Reshaping a minibinder against the Brix domain of ribosome production factor 2 homolog

The starting design is a 69-residue minibinder that lays two helices and parts of its loops against the Brix domain of Drosophila melanogaster ribosome production factor 2 homolog. All structures and binding effects here come from computation, not measurement.

Target sequence: RTMLFLDGRKCGGNVKLCMKDLQALKKPLVKVLNRKNDITPFDDPSSLEFLTMKNDAALFTFGSTSKKRPDNIILGRIFENEVLDMFELGIKRYQAISEFKNEKIGACVKPCLVFNGPKWAQTEELRRLRNLFIDTFQREKVDSIRLQGIEHVLSFTVTDDMNILMRSYRILLKKSGQRTPRIELEEIGPSADFSIRRTKIASED

Starting binder: MSKEEREFIKREGDAVLYNILDFALKNMKLSEEKRKEYDKRRKELKKILDEVGFKPYGVKLEDVEVIFS

Folding the sequences together gives this model.
């Protein structure tokens, strides 16, 4: 599914970095609008619905910042020309891919998605958010994969404070001073802590 | 970044790896040699996490089946 990326009137700082990194993680199924979009999706989603459909996308990410809602990201998906669900996340802490040591991951590497903790299944809101992350980052299903063949891990955790932690790792086999190398995770970025702000989920059908 | 934030993120990574190995041991066809190796690594990670009081979470690897030959 293609994801449309678009900016609000103001989009700088950590929002700009996060939007760039999300595009990198989502490539090649990305479409980017290069103009500013003075819209308020939770007040009226119609512009997002139109722009997303016009660009042959089913997913969207809208980045903006304001005094009321600083460092703001709205992720959502469209079904039958209407928002099915969307989630407004505030960036509490961000470390961009560029801030990590330059560890290469293989081209066309499919991420393994890990959802940590019991909360992802506890509420409809969190189940829907998990499904949105799956729709966003899962490239394609394969019949089988080996753990050694998994080079990229995207990890999502819901904390007790209801923050969403996103981490990105690569799997390595490191020498341990023994004959058998140790399996290790190395963080490659991005690294983000999000708060959940507003949510809209359709309770239809 | 503070020292506490770096330590938390380090333990978070240990917990993620623990969860991946735990998933593999429970859900994948593994040779006896790999099963022993992954179990040993899982136990090492558990010991580290317990010593610092970091609670690992159960995990489900969505839309991924992992098979080792």

On binder helix 1, V16, L17 and I20 cover a largely hydrophobic target surface that includes V114, L147, Y169, I183 and L185, while E12 forms a salt bridge with target R167. Helix 2 is more polar, with K34 hydrogen bonding to target Q148 and R41 to the backbone of target I183. Each mutant is made from the running best, initially this design, and compared with it.

Introduced into the binder, Y57H gives a predicted affinity that is roughly conserved. This loop tyrosine rests against target N116, G117 and T157, whereas the histidine lies against T159 and L165. The smaller ring seems to trade one patch for a comparable one, and the swap is not kept.

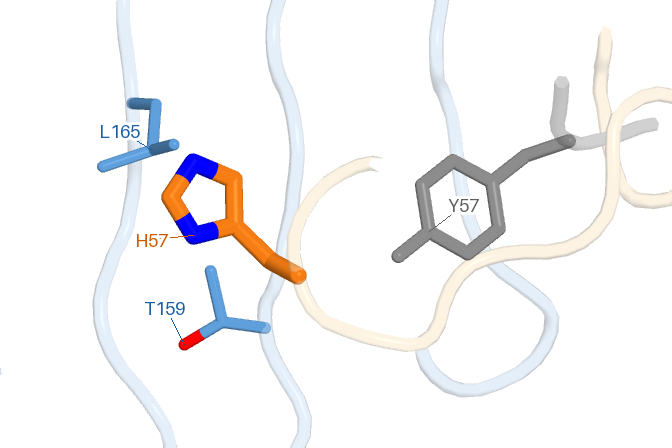
Y57H near target T159 and L165, with the old binder overlaid on the new pose, the old side chain gray, the new one orange and target residues blue. Dashes in these pictures mark polar contacts in a single prediction; the discussion ignores those that don't recur across predictions.

Engagement of the target by the V59H/V64E mutant is predicted to wane. Neither valine has a steady target partner. In the loop, H59 hydrogen bonds to the backbone of target G117 and V158, and on the binder's strand E64 meets target V114 and N116. However, the pose shifts and binder E12 loses its salt bridge, so the new contacts may cost more than they bring.

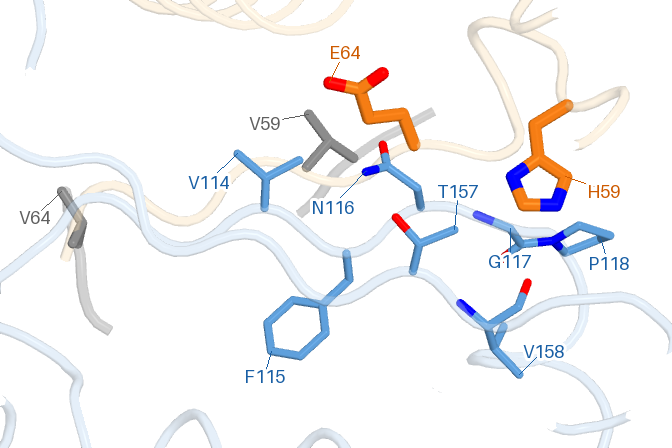
V59H and V64E near target V114, N116, G117, P118 and V158, with the old binder overlaid on the new pose.

Y57T with V64Q is expected to render the binder far less potent at binding the target. T57 gives up the tyrosine's contacts, while Q64 finds a hydrogen bond to target R130. The binder shifts, taking I20 off target V114 and V153. Lost hydrophobic cover is a plausible cause, though neither swap can be blamed alone.

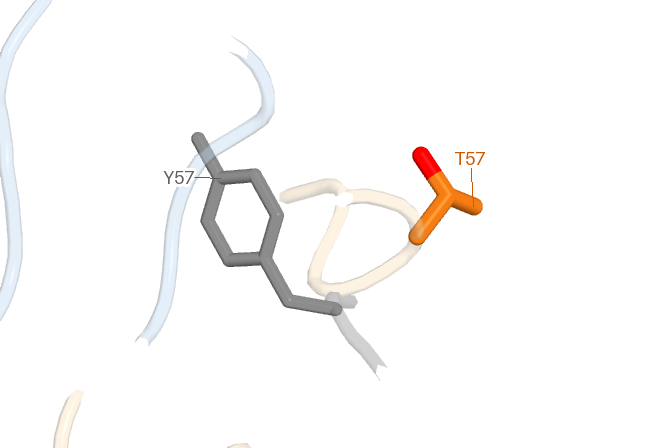
Y57T, with the old binder overlaid on the new pose.

What happens to computed binding with G58H and E65H is that it more or less stays put. Both positions start without steady contacts. Loop residue H58 hydrogen bonds to target D160, and strand residue H65 pairs its backbone with that of target F115. Binder Y57 meanwhile leaves target N116 and T157, which may cancel the gains.

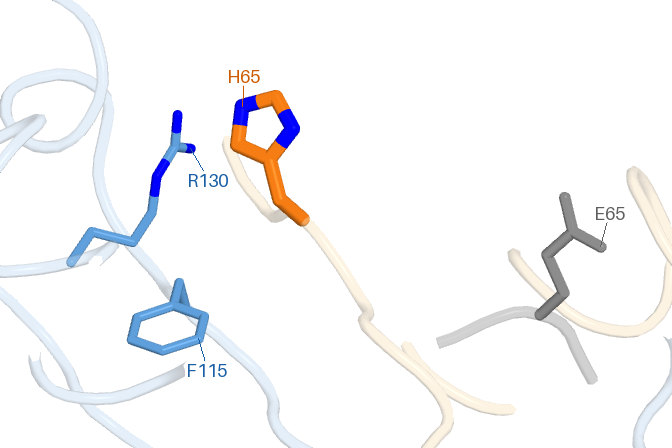
E65H near target F115 and R130, with the old binder overlaid on the new pose.

Placed in helix 1, V16H gives a predicted affinity that is severely compromised. The valine sits against target Y169 and L185. The mutant cannot be placed reliably, so there are no new contacts to interpret, but a larger, polar ring probably suits this greasy spot poorly.

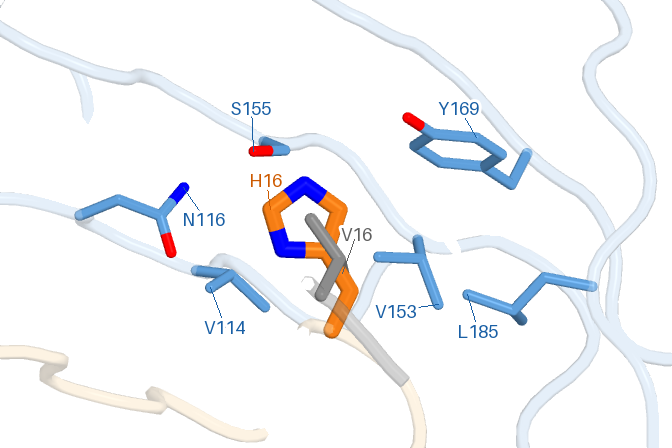
V16H with target V114, N116, V153, S155, Y169 and L185.

With E12A and G13R in helix 1, modelled engagement weakens. Alanine cannot keep the salt bridge to target R167 and only grazes N116 and T157. R13 lies across target Y169 and L185, which the glycine hardly reached. The pose shifts and binder I20 again leaves target V114 and V153, perhaps because the helix must make room for arginine.

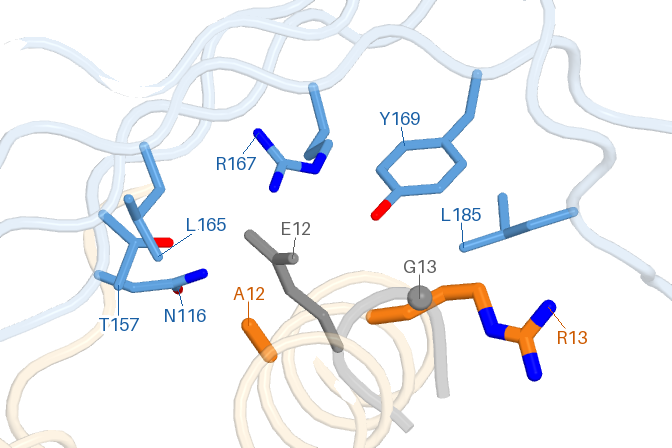
E12A and G13R with target N116, T157, R167, Y169 and L185.

K43Q with E44Q is expected to leave the binder about as potent as the running best. On helix 2, position 43 has no steady partner either way, while position 44 exchanges a salt bridge with target R182 for a glancing touch. That bridge appears dispensable, and the starting design remains the running best.

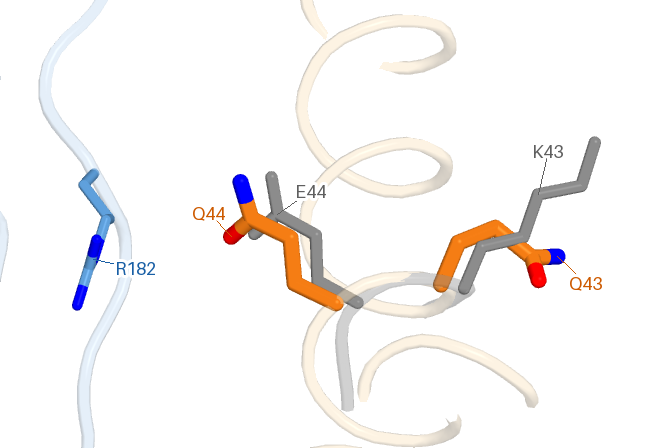
K43Q and E44Q with target R182.

What happens to predicted binding with K34E is that it goes up. The helix 2 lysine hydrogen bonds to target Q148, whereas the glutamate forms a salt bridge with target R146. An acid likely suits this arginine-rich side of the target better than another positive charge. Binder Y38 also settles against target T180 and I183. K34E is carried forward in the new running best.

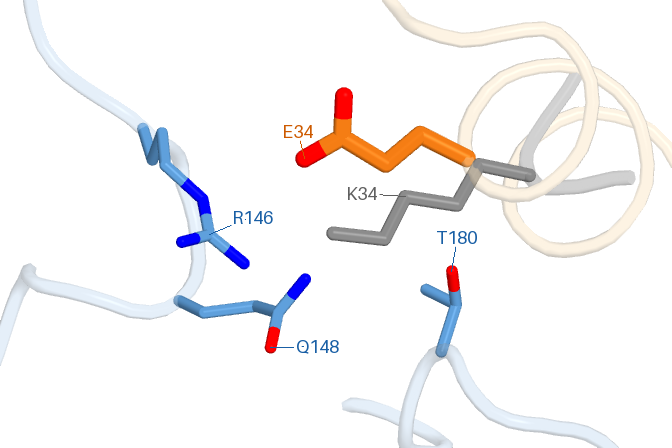
K34E with target R146, Q148 and T180.

Introduced together, E12F and E34N give a computed affinity that is about conserved. Both positions surrender their salt bridges. In a shifted pose, F12 contacts target V114, S155, Y169 and L185, and N34 hydrogen bonds to target R179. Hydrophobic contact at position 12 may offset the lost charge pairing, but neither swap is kept.

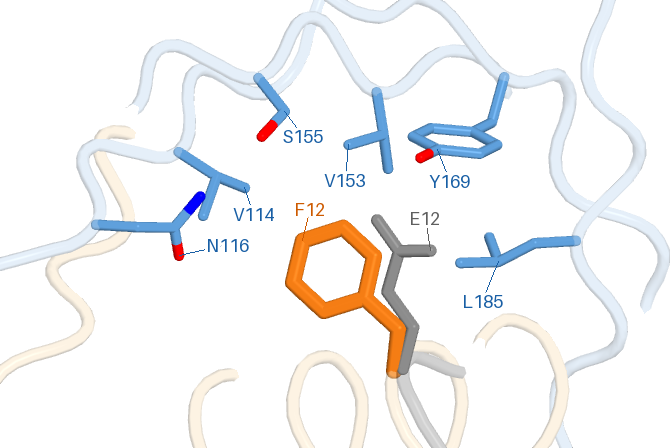
E12F near target V114, S155, Y169 and L185, with the old binder overlaid on the new pose.

Engagement by the R41K mutant is predicted to fall sharply. The helix 2 arginine lies against target R182 despite their like charges, and hydrogen bonds to the backbone of target I183. Lysine keeps only the like-charge proximity, and binder V16 loses target S155 and Y169. Possibly lysine pays the electrostatic cost without the compensating contacts of a guanidinium group.

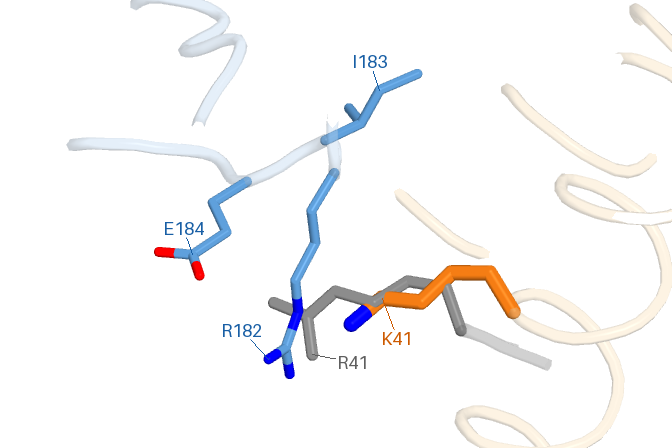
R41K with target R182, I183 and E184.

G13A with A24Q is expected to make the binder more potent at binding the target. Both are on helix 1. A13 turns the glycine's faint touch on target Y169 into a firm contact, and position 24 moves from target L147 to I150. A methyl group may fill a small gap while glutamine adds reach, though their contributions are not separated here. Both join K34E in the running best.

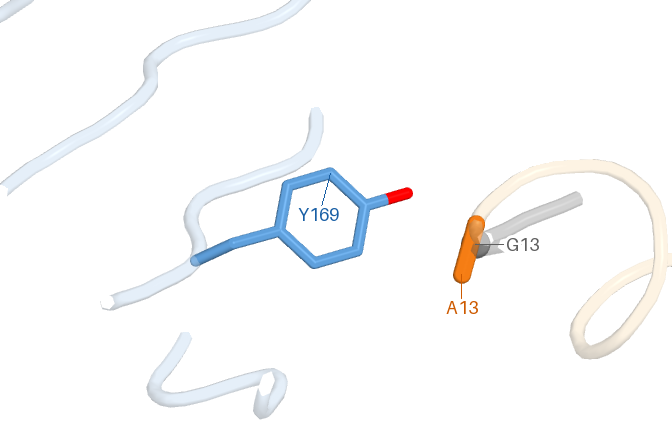
G13A with target Y169.

With R41S and F68Y, modelled binding stays about where it is. S41 only brushes target R182 and I183. Near the binder's C terminus, Y68 keeps most of the phenylalanine's neighbours, including target K110, P111 and C112, and adds hydrogen bonds to the backbone of G149 and I150. The contrast with R41K could mean that serine avoids the repulsion, that tyrosine compensates, or both. Neither swap is kept.

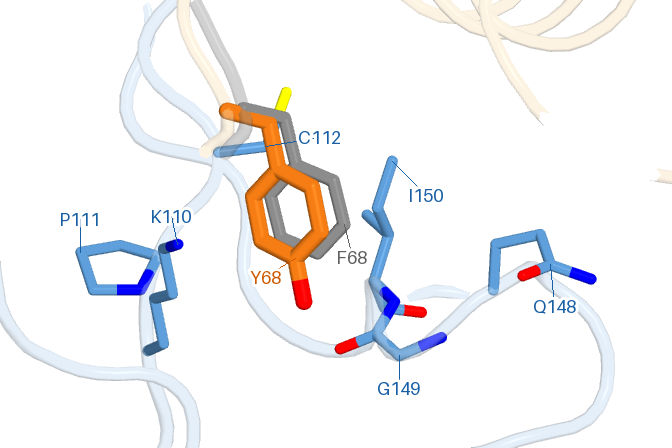
F68Y with target K110, P111, C112, Q148, G149 and I150.

Built into the binder's strand, V64L and V66K give a predicted affinity that is badly compromised. In the running best, V64 touches target N116 and V66 touches target V114. The mutant adopts a different pose, with L64 against target I134 and D135 and K66 without a steady partner. Valine favors strand geometry, so these swaps may disturb the backbone as well as remove a hydrophobic contact.

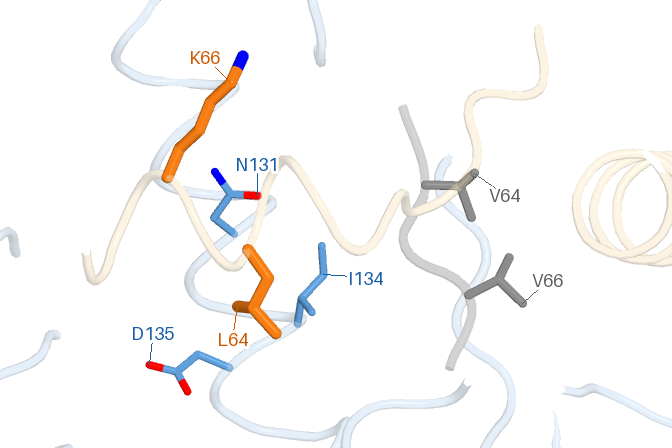
V64L and V66K with target N131, I134 and D135, the old binder overlaid on the new pose.

Engagement of the target by the I9R/E12L mutant is predicted to intensify. I9 scarcely reaches target E187, but R9 forms a salt bridge with it and lies along Y169 and L185. L12 gives up the bridge to target R167 and also covers Y169 and L185. The pose shifts, bringing binder A13 and V16 onto target I183. The pair seems to give helix 1 a better seat on the hydrophobic surface, and both swaps enter the running best.

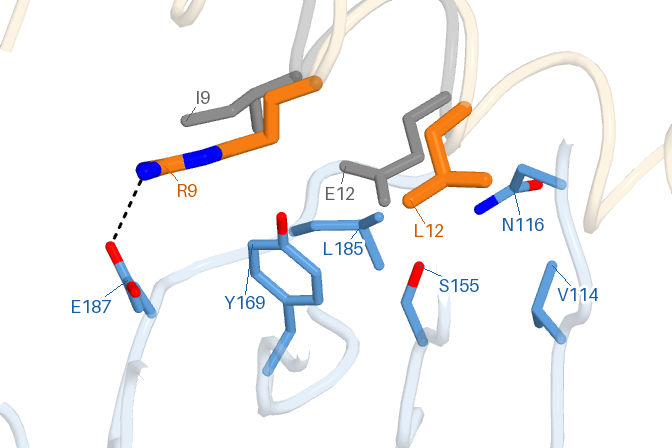
I9R and E12L near target Y169, L185 and E187, with the old binder overlaid on the new pose.

R9I with M28F is expected to leave the binder about equally potent. I9 loses the bridge to target E187 but still covers Y169 and L185. In the loop after helix 1, F28 touches target S144 and I145 just as methionine does, so the ring brings no evident advantage. The running best stands.

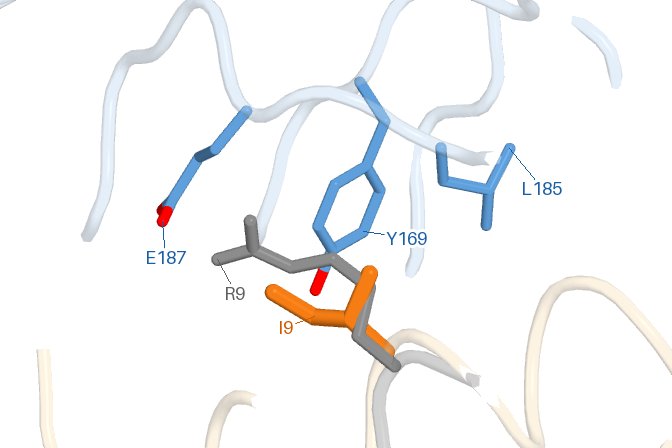
R9I with target Y169, L185 and E187.

When R9I is paired with E44Q, computed binding again stays roughly put. I9 keeps the same hydrophobic partners, and position 44 only skims target Q178 before and after. Both reversions suggest that the bridge to target E187 is optional, and that L12 may account for more of the earlier gain than R9.

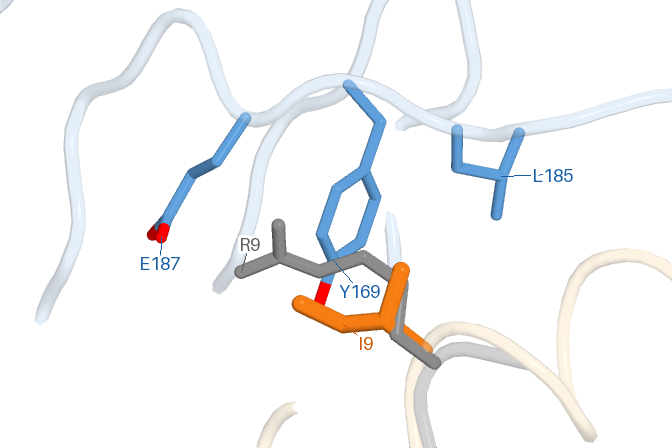
R9I, from the mutant that includes E44Q, with target Y169, L185 and E187.

Introduced alone, A13G gives a predicted affinity that is essentially conserved. The alanine now rests on target I183 and L185, which glycine hardly reaches. The methyl evidently matters little in this pose, though it may have counted before the shift. Alanine stays.

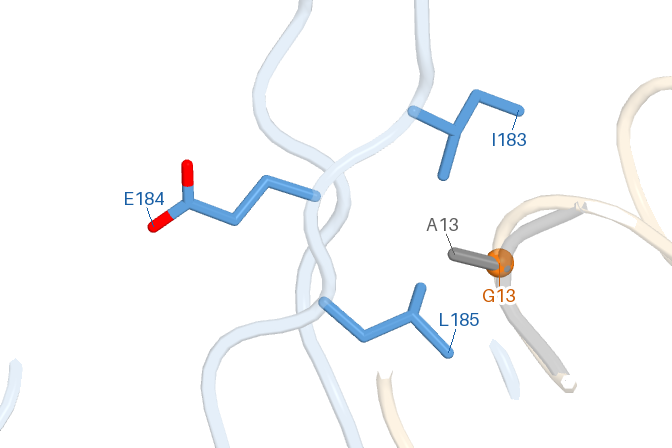
A13G with target I183, E184 and L185.

Modelled engagement by the N19H mutant persists nearly unchanged. Neither side chain at this helix 1 position has a steady target contact, which likely explains the tolerance. Binder E33 loses its salt bridge to target R179 with no apparent penalty, and the swap is not kept.

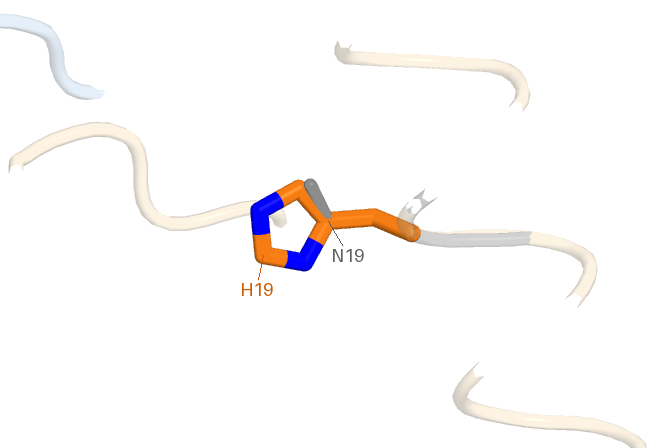
N19H, with no target residue close enough to draw.

Q24M with V64T is expected to render the binder far less potent than the running best. Q24 lies against target I145 and hydrogen bonds to its backbone, while methionine, lacking the amide, touches L147 instead. V64 only grazes target V114, F115 and N116, and T64 hydrogen bonds to N116. The pose shifts, pulling binder R9 and L12 off target Y169. Either the lost hydrogen bond or the newly polar strand residue could be responsible.

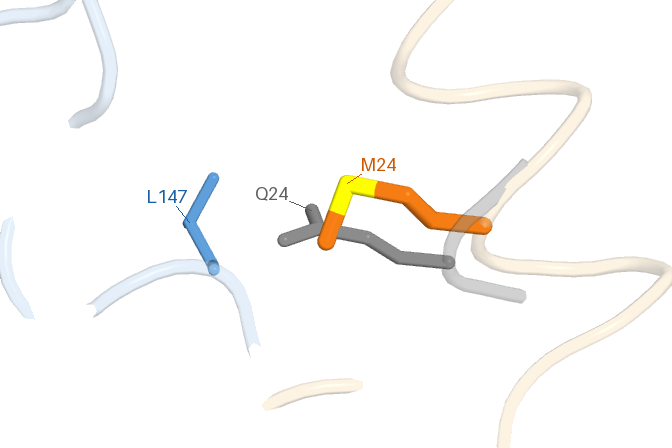
Q24M near target L147, with the old binder overlaid on the new pose.

The best design overall carries I9R, E12L, G13A, A24Q and K34E. It has a confidently modelled interface and is predicted to bind far better than the start.

Final binder: MSKEEREFRKRLADAVLYNILDFQLKNMKLSEEERKEYDKRRKELKKILDEVGFKPYGVKLEDVEVIFS

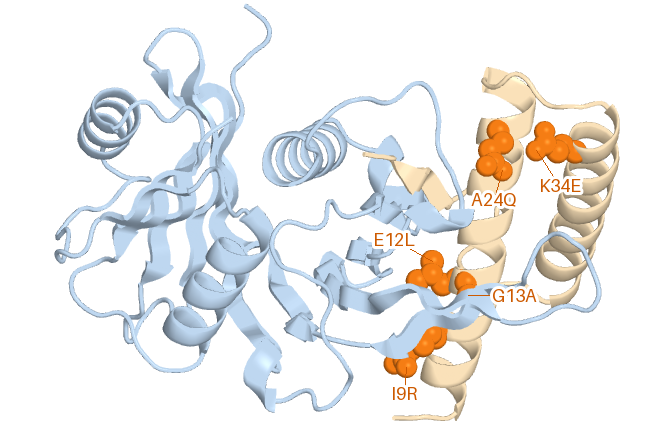
The whole final complex, with the target pale blue, the binder pale orange and side chains that differ from the start as orange spheres.

For this target, the predictions favor a hydrophobic face on helix 1, with binder L12, V16, L17 and I20 running from target Y169 and L185 across I183 to L147, I145 and I150. Binder position 13 does well small, as alanine or glycine, and position 9 accepts arginine or isoleucine. At the far end of the helix, Q24 offers a hydrogen bond to the backbone of target I145, with F23 and M28 lying alongside.

On helix 2, they favor acidic side chains facing the target's arginines, with the clearest evidence for glutamate at binder position 34, although its bridge to target R146 is absent from the final pose. There, binder E33 and E37 engage target R179, and binder R41 rests against target Q178 and T180. The binder's strand pairs its backbone with target F115 and L113 through E65 and I67, and is best left with valines at 64 and 66. Every mutant altering V64 loses predicted binding, though each also carries a second swap.

The predictions argue most directly against histidine at binder position 16 and lysine at 41. On the weaker evidence of paired swaps, they also discourage arginine at 13, methionine at 24, histidine at 59, threonine in place of the ring at 57 and lysine at 66. An added hydrogen bond appears to be a poor trade when it pulls helix 1 off the target's hydrophobic surface.